Scientist: The target is an actinomycete aspartate aminotransferase, possibly just one domain of it: MRSAKQYLTYVSSGPFQYAVAEALSLPDTYFAAFREDMLAKRDLLAAGLEEAGFQVFRPAGTYFITTDIRPLGAALSKEGDGFAFCRALPERAGVVAIPNAVFYDHREAGAPFVRFAFCKRLDVLTEAVARLKRLAP

The starting design is a 92-residue minibinder: GLEEYLEEFYKYFSNEELRDELQQYFAANVFGEEGGDVSVSEVKSAFESLAKKMKNKKVEEFKKALFSELGARGLPFISADKLMAIISLSFQ

Predicted starting complex, target first:
């Protein structure tokens, strides 16, 4: 930033420009700590999903958990239909998940595998786990 | 119906809800299971698709800011960890 010229016409918009620029300048240790925080949230959500009756695949991805929904039976949709399950989930449990088949271009069937993300505040994840446990027997 | 509901849904997302939606979308559509570096051009393509669906002013502003800064730095790749952290910091 040059001090020789300051003809600021601030037109509201730009907090993202500064936030992105600052974030890109952060040291690697910041991003390592961010990852560790996310892994703690992953472990919390994974445990909650298992308690709710999902089969959780391990090891999980860094930023998502893959599950099999078949142990839940027909709790939200017909058994094993991951698309129908994910379609119903936001309204019924306040949680968003994605059918795993969307990651494999050649897979269209209602595969029973569902991916959960956990990049949320801890209190939001805790409530989501409580709601998921209520959906399953 | 549900499609109409989802479109209106995005208009009223808080910063936290926008952050969560962006991060989940990239985790689902861009990142591999191990994380690691992802192509900036792939991130841009995925983000263009998401932004068209969301029709949200903050998402458009963030998209412009992100790719302006990545372009200014000439970065062909960005780590998944870095992209996720940038989203979190931008939508605090």

Where does it sit?

Colleague: Its helices lie across a helical stretch of the target bearing Phe16, Val20, Leu24, Phe31, Phe34 and Arg35, and reach target loops carrying Tyr63, Phe64, Cys119 and Lys120. All structures and binding effects here are predictions, and no binder has been made or tested.

Scientist: The first step makes the binder replacements Arg19Ile, Glu33Leu, Leu66Ala and Lys82Arg. Arg19 grazes target Cys119 and Lys120, Glu33 bonds backbone to backbone with target Thr62, Leu66 brushes target Val20, and Lys82 rests on target Phe31. What happens?

Colleague: The modelled interface deteriorates, so the start remains the working design. Leu33 keeps a backbone bond and Arg82 gains a salt bridge to target Asp28, but the binder loses some packing on target Phe16 and Phe34, which may matter more.

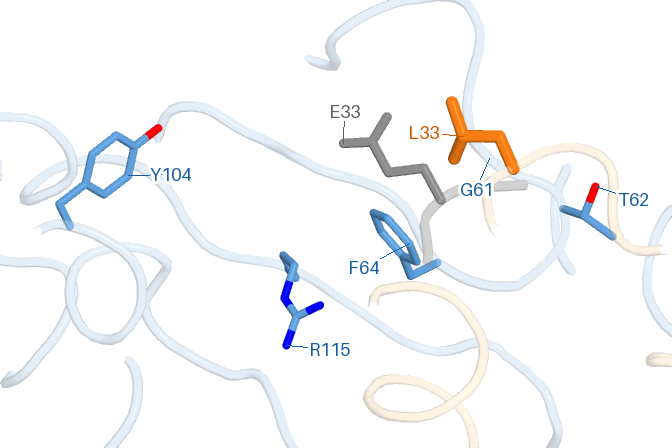
Glu33Leu near target Gly61 and Thr62, with the old side chain gray, the new one orange and target residues blue. Each close-up shows one of several predicted models, with close polar atoms joined by dashes; the discussion ignores those that don't recur across predictions.

Scientist: What about Tyr5Leu with Ala80Leu? Tyr5, in the first helix, has no steady contact, and Ala80, in the fifth, hardly reaches target Tyr63.

Colleague: The calculation favors the pair, which becomes the working design. Leu5 meets target Phe83 and Leu80 lies against target Tyr63. Covering aromatic rings with hydrophobic side chains probably helps, though neither replacement is isolated.

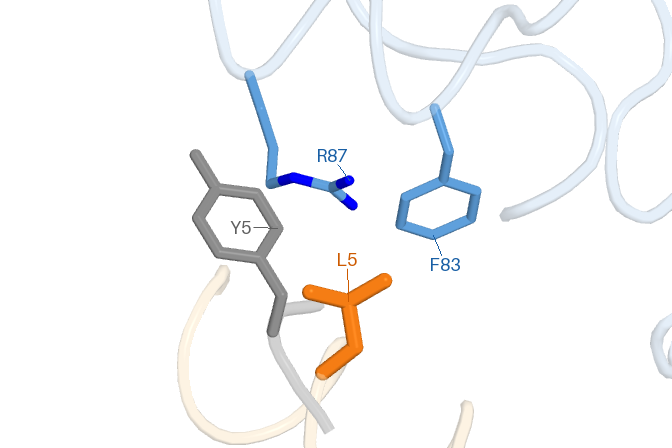
Tyr5Leu near target Phe83 and Arg87, with the old binder laid onto the new pose.

Scientist: Next come Leu2Phe and Ala85Lys. Leu2 touches target Phe83, and Ala85 sits against target Phe31 and Phe34.

Colleague: They are strongly disfavored, and the calculation cannot place the binder reliably. With no contacts to trust, I can only suspect that a long, charged lysine fits badly where alanine meets two rings.

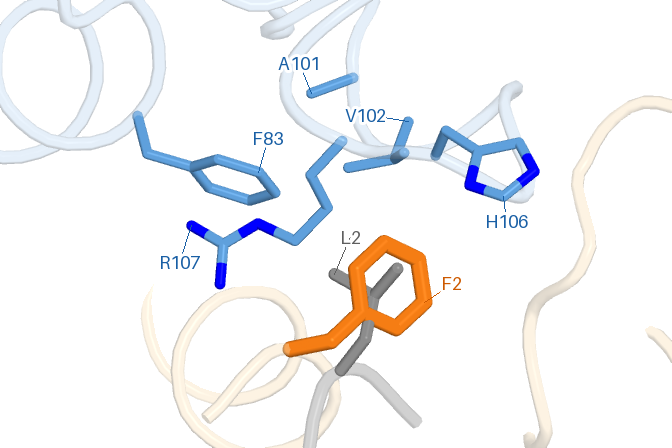
Leu2Phe near target Phe83, Val102 and Arg107.

Scientist: And Ala28Tyr with Lys82Asn? Ala28, in the second helix, contacts target Phe64, while Lys82 lies along target Leu24 and Phe31.

Colleague: The modelled interface deteriorates sharply, leaving the pose uncertain. Tyrosine may be too large for that spot, or asparagine may lack the carbon stalk that lysine lays on hydrophobic surface.

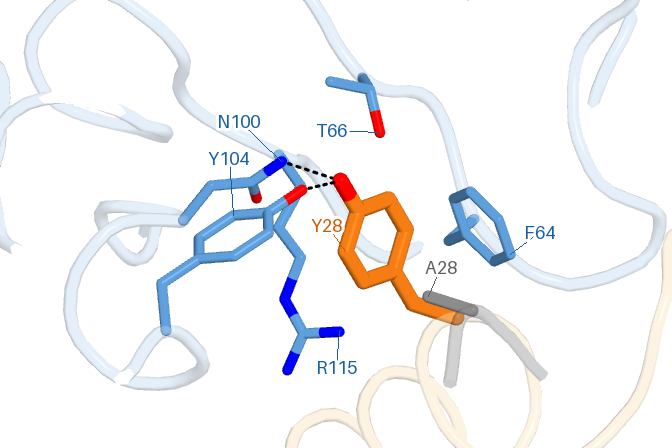
Ala28Tyr near target Phe64, Tyr104 and Arg115.

Scientist: Take Arg19Val, Leu80Tyr, Asp81Trp and Lys82Phe. Arg19 now hydrogen-bonds to the backbone of target Cys119, and Asp81 has a salt bridge to target Arg35 and a hydrogen bond to target Tyr63. Leu80 and Lys82 pack as before.

Colleague: This set is disfavored. Tyr80 and Phe82 keep their predecessors' partners, and Trp81 spreads from target Phe34 to Tyr63. But the polar bonds of Asp81 vanish and Val19 has no steady partner, so broader packing apparently fails to compensate.

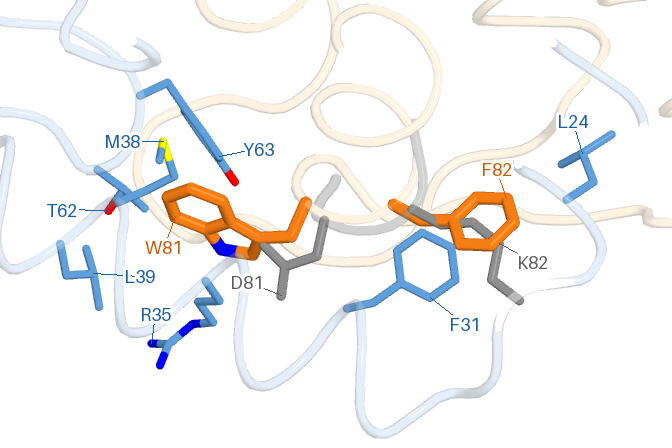
Asp81Trp and Lys82Phe near target Leu24, Phe31, Arg35 and Tyr63.

Scientist: How do Arg19Glu and Ala65Glu fare? Arg19 holds target Cys119 but lies near the like charge of target Lys120. Ala65, in the fourth helix, touches target Phe16 and Gln17.

Colleague: The modelled interface deteriorates. Glu19 loses the backbone bond and forms no salt bridge in exchange. Glu65 additionally reaches target Val20, perhaps putting charge on an unwelcoming hydrophobic patch, while binder Ser68 and Glu69 lose target Gln17.

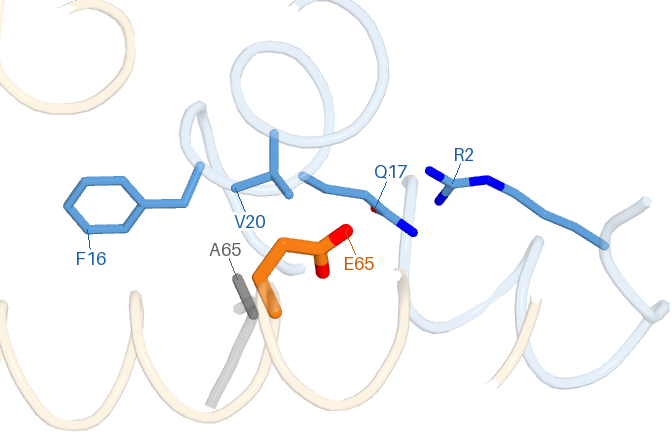
Ala65Glu near target Phe16, Gln17 and Val20.

Scientist: Then Asp20Ile with Ala85Arg? Asp20 touches target Ala117 and pairs with target Lys120, and Ala85 faces the two phenylalanines.

Colleague: The calculation heavily disfavors them and finds no dependable pose. Isoleucine cannot make the salt bridge, and a long cation at binder position 85 again accompanies a collapse. Either could be responsible.

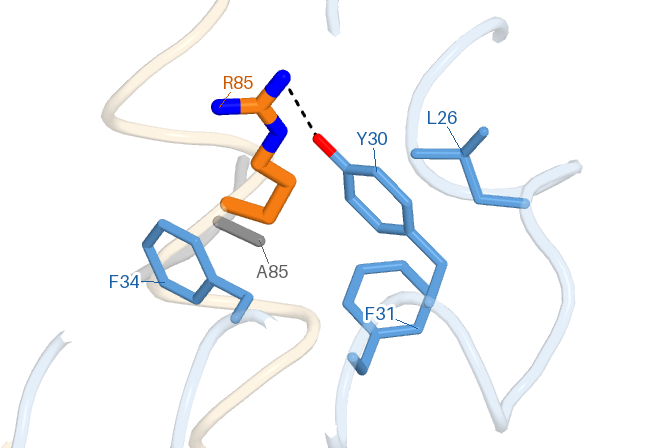
Ala85Arg near target Tyr30, Phe31 and Phe34.

Scientist: Consider Tyr25Trp, Phe62Met, Leu75Met and Leu80Ala. Tyr25 rests on target Phe103, Phe62 on target Phe16 and Val20, and Leu80 on target Tyr63. Leu75, in a loop, skims target Leu24.

Colleague: The result is disfavored. Trp25 and Met62 keep the same partners and Met75 settles onto target Leu24, but Ala80 scarcely reaches target Tyr63. That thinner cover, or the missing ring at binder position 62, may be the cost.

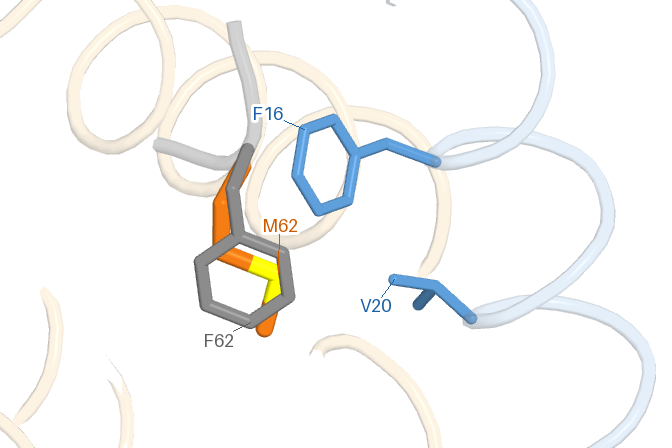
Phe62Met near target Phe16 and Val20.

Scientist: What of Glu17Leu and Glu69Asp? Glu17 only brushes target Val96, while Glu69 spans target Gln17, Val20 and Ala21.

Colleague: Here the modelled interface deteriorates. Leu17 does pack against target Val96, but the shorter Asp69 trades target Gln17 for Leu24, and binder Ser68 loses its hydrogen bond to that glutamine. Glutamate's extra reach may be useful.

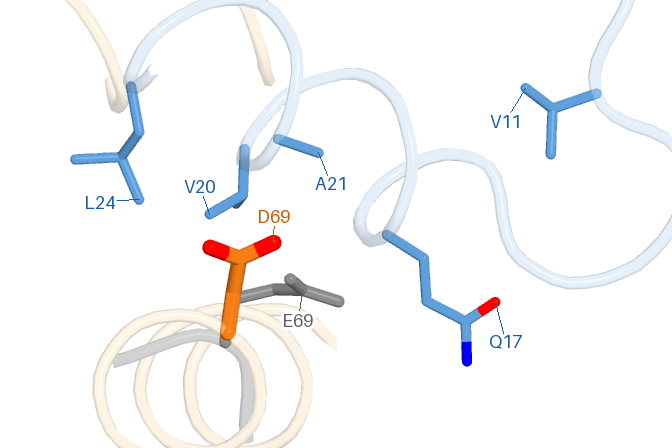
Glu69Asp near target Gln17, Val20, Ala21 and Leu24.

Scientist: Now Leu5Tyr, Glu21Leu, Gln23Met and Ser90Ala. The old residues touch target Phe83, Ile98, Cys119 and Phe16, respectively.

Colleague: The modelled interface improves, and all four enter the working design. Each keeps its partner. Tyr5 adds target Pro99 and Val102, Leu21 adds target Phe103, and Met23 adds target Tyr63. Exchanging polar groups for hydrophobic ones on nonpolar surface plausibly helps. Tyrosine's return also suggests that its earlier lack of contact depended on the pose.

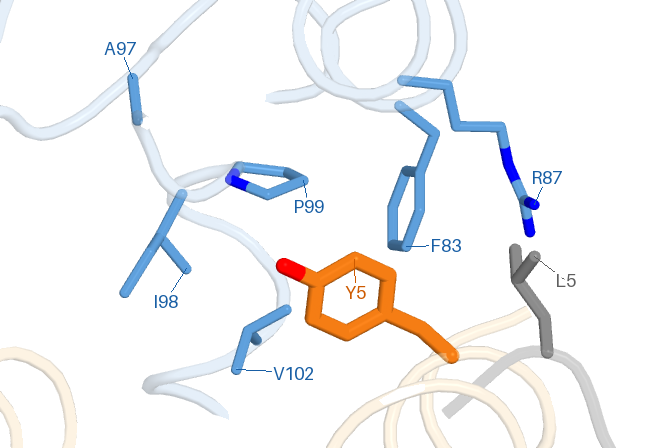
Leu5Tyr near target Phe83, Pro99 and Val102.

Scientist: Suppose we make Phe9Glu, Arg19Tyr, Ala27Tyr and Arg73Phe. Phe9 lies on target Arg87, Arg19 bonds to target Cys119, Ala27 meets target Phe64, and Arg73 rests on target Leu24.

Colleague: That is disfavored by a wide margin. Yet Glu9 forms a salt bridge with target Arg87, Tyr19 and Phe73 retain their partners, and Tyr27 adds target Gly61 and Tyr63. The contacts don't explain it, though tyrosine might crowd that loop.

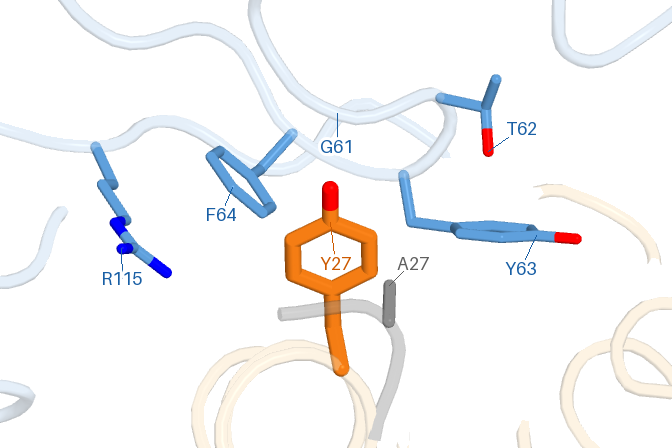
Ala27Tyr near target Gly61, Tyr63 and Phe64.

Scientist: And Leu2Ala with Asp81Tyr? Leu2 now contacts target Val102, and Asp81 still links target Arg35 and Tyr63.

Colleague: The calculation disfavors them. Ala2 leaves the valine and merely grazes target Arg107. Tyr81 hydrogen-bonds to target Arg35 but cannot pair charges with it. As with tryptophan, a ring seems a poor substitute for the acid, although the lost leucine could contribute.

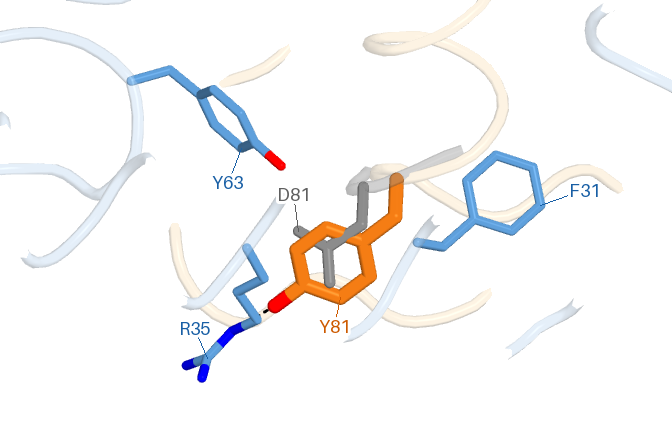
Asp81Tyr near target Phe31, Arg35 and Tyr63.

Scientist: What follows from Phe9Asp and Met84Asp? Phe9 covers target Arg87, and Met84 leans on target Tyr63.

Colleague: A large deterioration of the modelled interface. Asp9 hardly reaches the arginine, and Asp84 stays against the tyrosine, which binder Met23 lets go. Shielding a carboxylate from water beside an aromatic ring is probably costly.

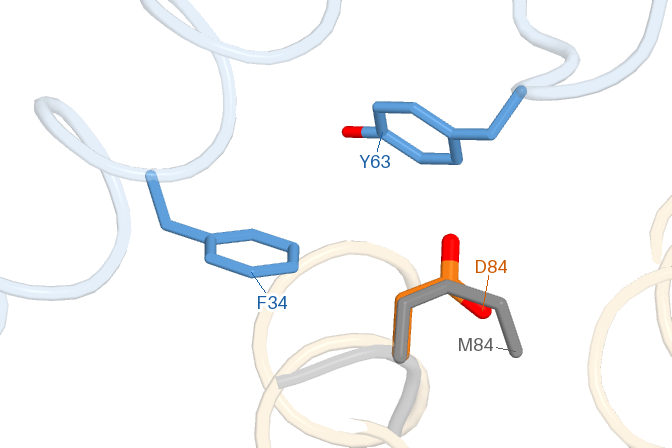
Met84Asp near target Phe34 and Tyr63.

Scientist: Next are Phe62Ala, Leu66Val, Glu69Asn and Met84Val. Phe62 covers target Phe16 and Val20, and Leu66 skims that valine. Glu69 now hydrogen-bonds to target Gln17, and Met84 touches target Tyr63.

Colleague: These are strongly disfavored. Val66 packs on target Val20 and Val84 adds target Phe34, but Ala62 has no lasting contact and Asn69 loses target Gln17. Binder Ala90 also leaves target Phe16, so uncovering that ring is a likely cause.

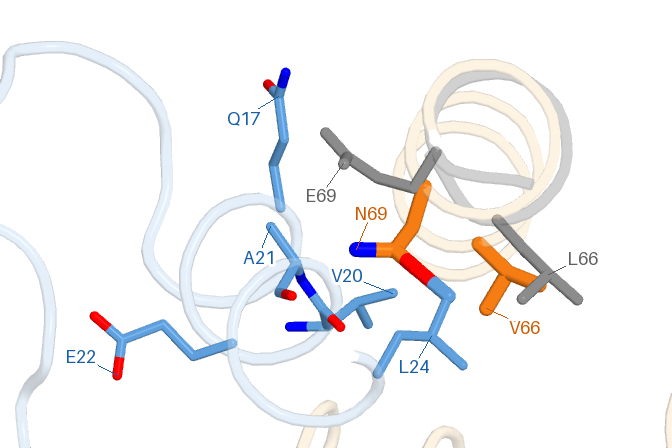
Glu69Asn and Leu66Val near target Gln17, Val20 and Leu24.

Scientist: How about Lys53Arg and Ile86Phe? Lys53, in the third helix, just reaches target Asp105. Ile86 nestles among target Val20, Ala23 and Leu24.

Colleague: The modelled interface deteriorates, despite a new salt bridge from Arg53 to target Asp105. Phe86 retains only target Ala23, and binder Leu70 loses target Leu24. The ring is probably too bulky for this hollow.

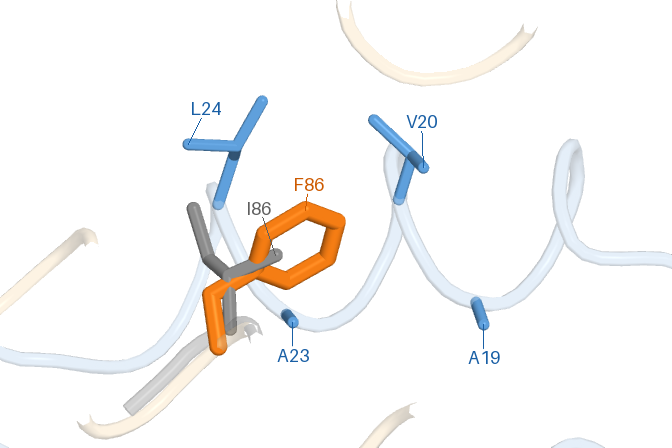
Ile86Phe near target Val20, Ala23 and Leu24.

Scientist: And Ile86Val with Ser88Ala? Ile86 occupies that same hollow, and Ser88 touches target Phe34.

Colleague: Favored by the calculation, this pair joins the working design. Both keep their partners, while binder Arg73 gains hydrogen bonds to target Ser25 and the backbone of target Ala21, and binder Lys82 regains target Leu24. Smaller nonpolar side chains may let the helices seat more closely.

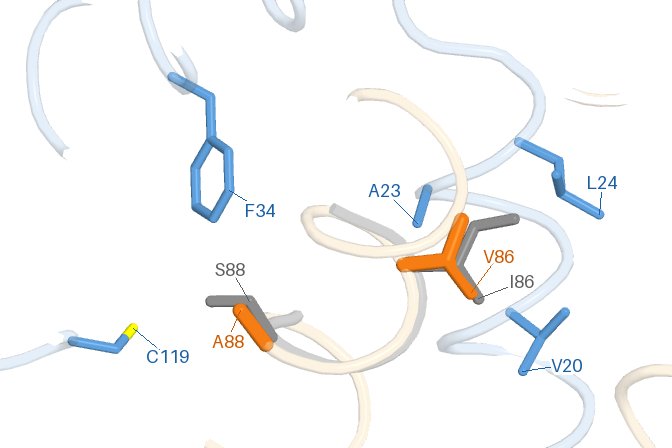
Ile86Val and Ser88Ala near target Val20, Ala23, Leu24 and Phe34.

Scientist: Take Phe9Arg, Phe26Met, Pro76Lys and Leu80Gln. Phe9 lies on target Arg87 and Leu80 on target Tyr63, while Phe26 and Pro76 have no steady partners.

Colleague: The modelled interface is essentially unchanged, and the working design stays. Arg9 only grazes target Cys86 and Pro90, Met26 and Lys76 make no lasting contact, and Gln80 still covers the tyrosine. Binder position 80 may need reach more than hydrophobicity, and Phe9 looks dispensable.

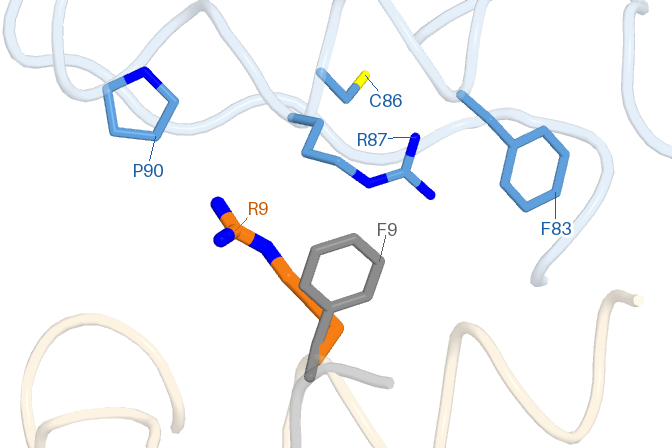
Phe9Arg near target Cys86, Arg87 and Pro90.

Scientist: What about Arg19Glu, Lys58Tyr, Glu61Ala and Leu89Phe? Arg19 bonds to target Cys119, Lys58 and Glu61 flank target Phe16, and Leu89 touches target Ala23 and Tyr30.

Colleague: The calculation disfavors the combination. Tyr58 and Ala61 stay on target Phe16, but Phe89 leaves target Tyr30 for Ala19, Glu22 and Leu26. Glu19 again forfeits the backbone bond, and binder Glu16 loses its salt bridge to target Lys120. Those polar losses may contribute.

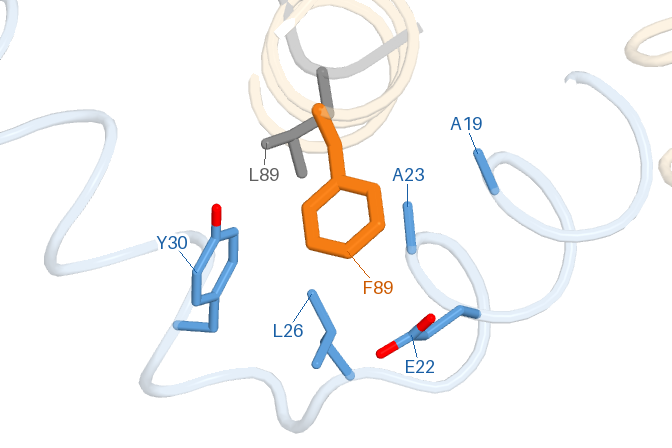
Leu89Phe near target Ala19, Glu22, Ala23, Leu26 and Tyr30.

Scientist: Which design comes out best overall?

Colleague: The one carrying Glu21Leu, Gln23Met, Ala80Leu, Ile86Val, Ser88Ala and Ser90Ala, with Tyr5 restored. It is strongly favored over the start, and its predicted interface is confident: GLEEYLEEFYKYFSNEELRDLLMQYFAANVFGEEGGDVSVSEVKSAFESLAKKMKNKKVEEFKKALFSELGARGLPFISLDKLMAVIALAFQ

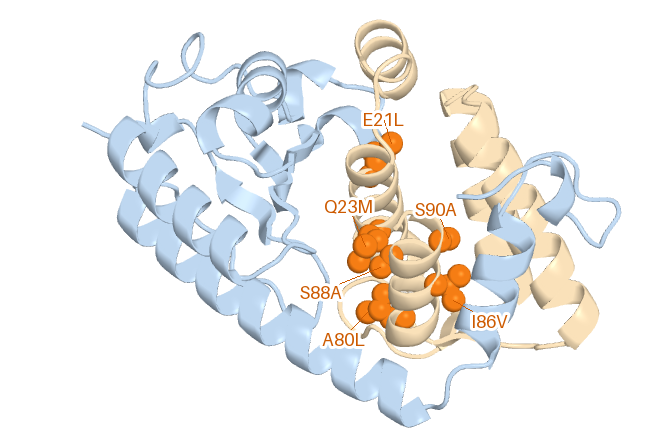
The final complex, with the target pale blue, the binder pale orange and side chains that differ from the start as orange spheres.

Scientist: So what does this target want from a binder?

Colleague: Replacements always come in groups here, so single positions remain inferences. The predictions favor well-fitted hydrophobic cover. Binder Phe62 and Ala90 cover target Phe16, and Val86 fits among target Val20, Ala23 and Leu24. Binder Ala85 and Ala88 stay small against target Phe34, as do Ala27 and Ala28 against target Phe64. Longer uncharged side chains suit binder positions 80 and 84 beside target Tyr63, and binder Leu21 suits target Ile98 and Phe103.

They also favor keeping the polar anchors: binder Asp81 with target Arg35 and Tyr63, binder Asp20 with target Lys120, binder Arg19 with the backbone of target Cys119, and binder Glu69 with target Gln17. They disfavor designs with rings at binder positions 27, 28, 81 or 86, long cations at 85, acids at 65 or 84, or a shorter side chain at 69, even when new contacts appear.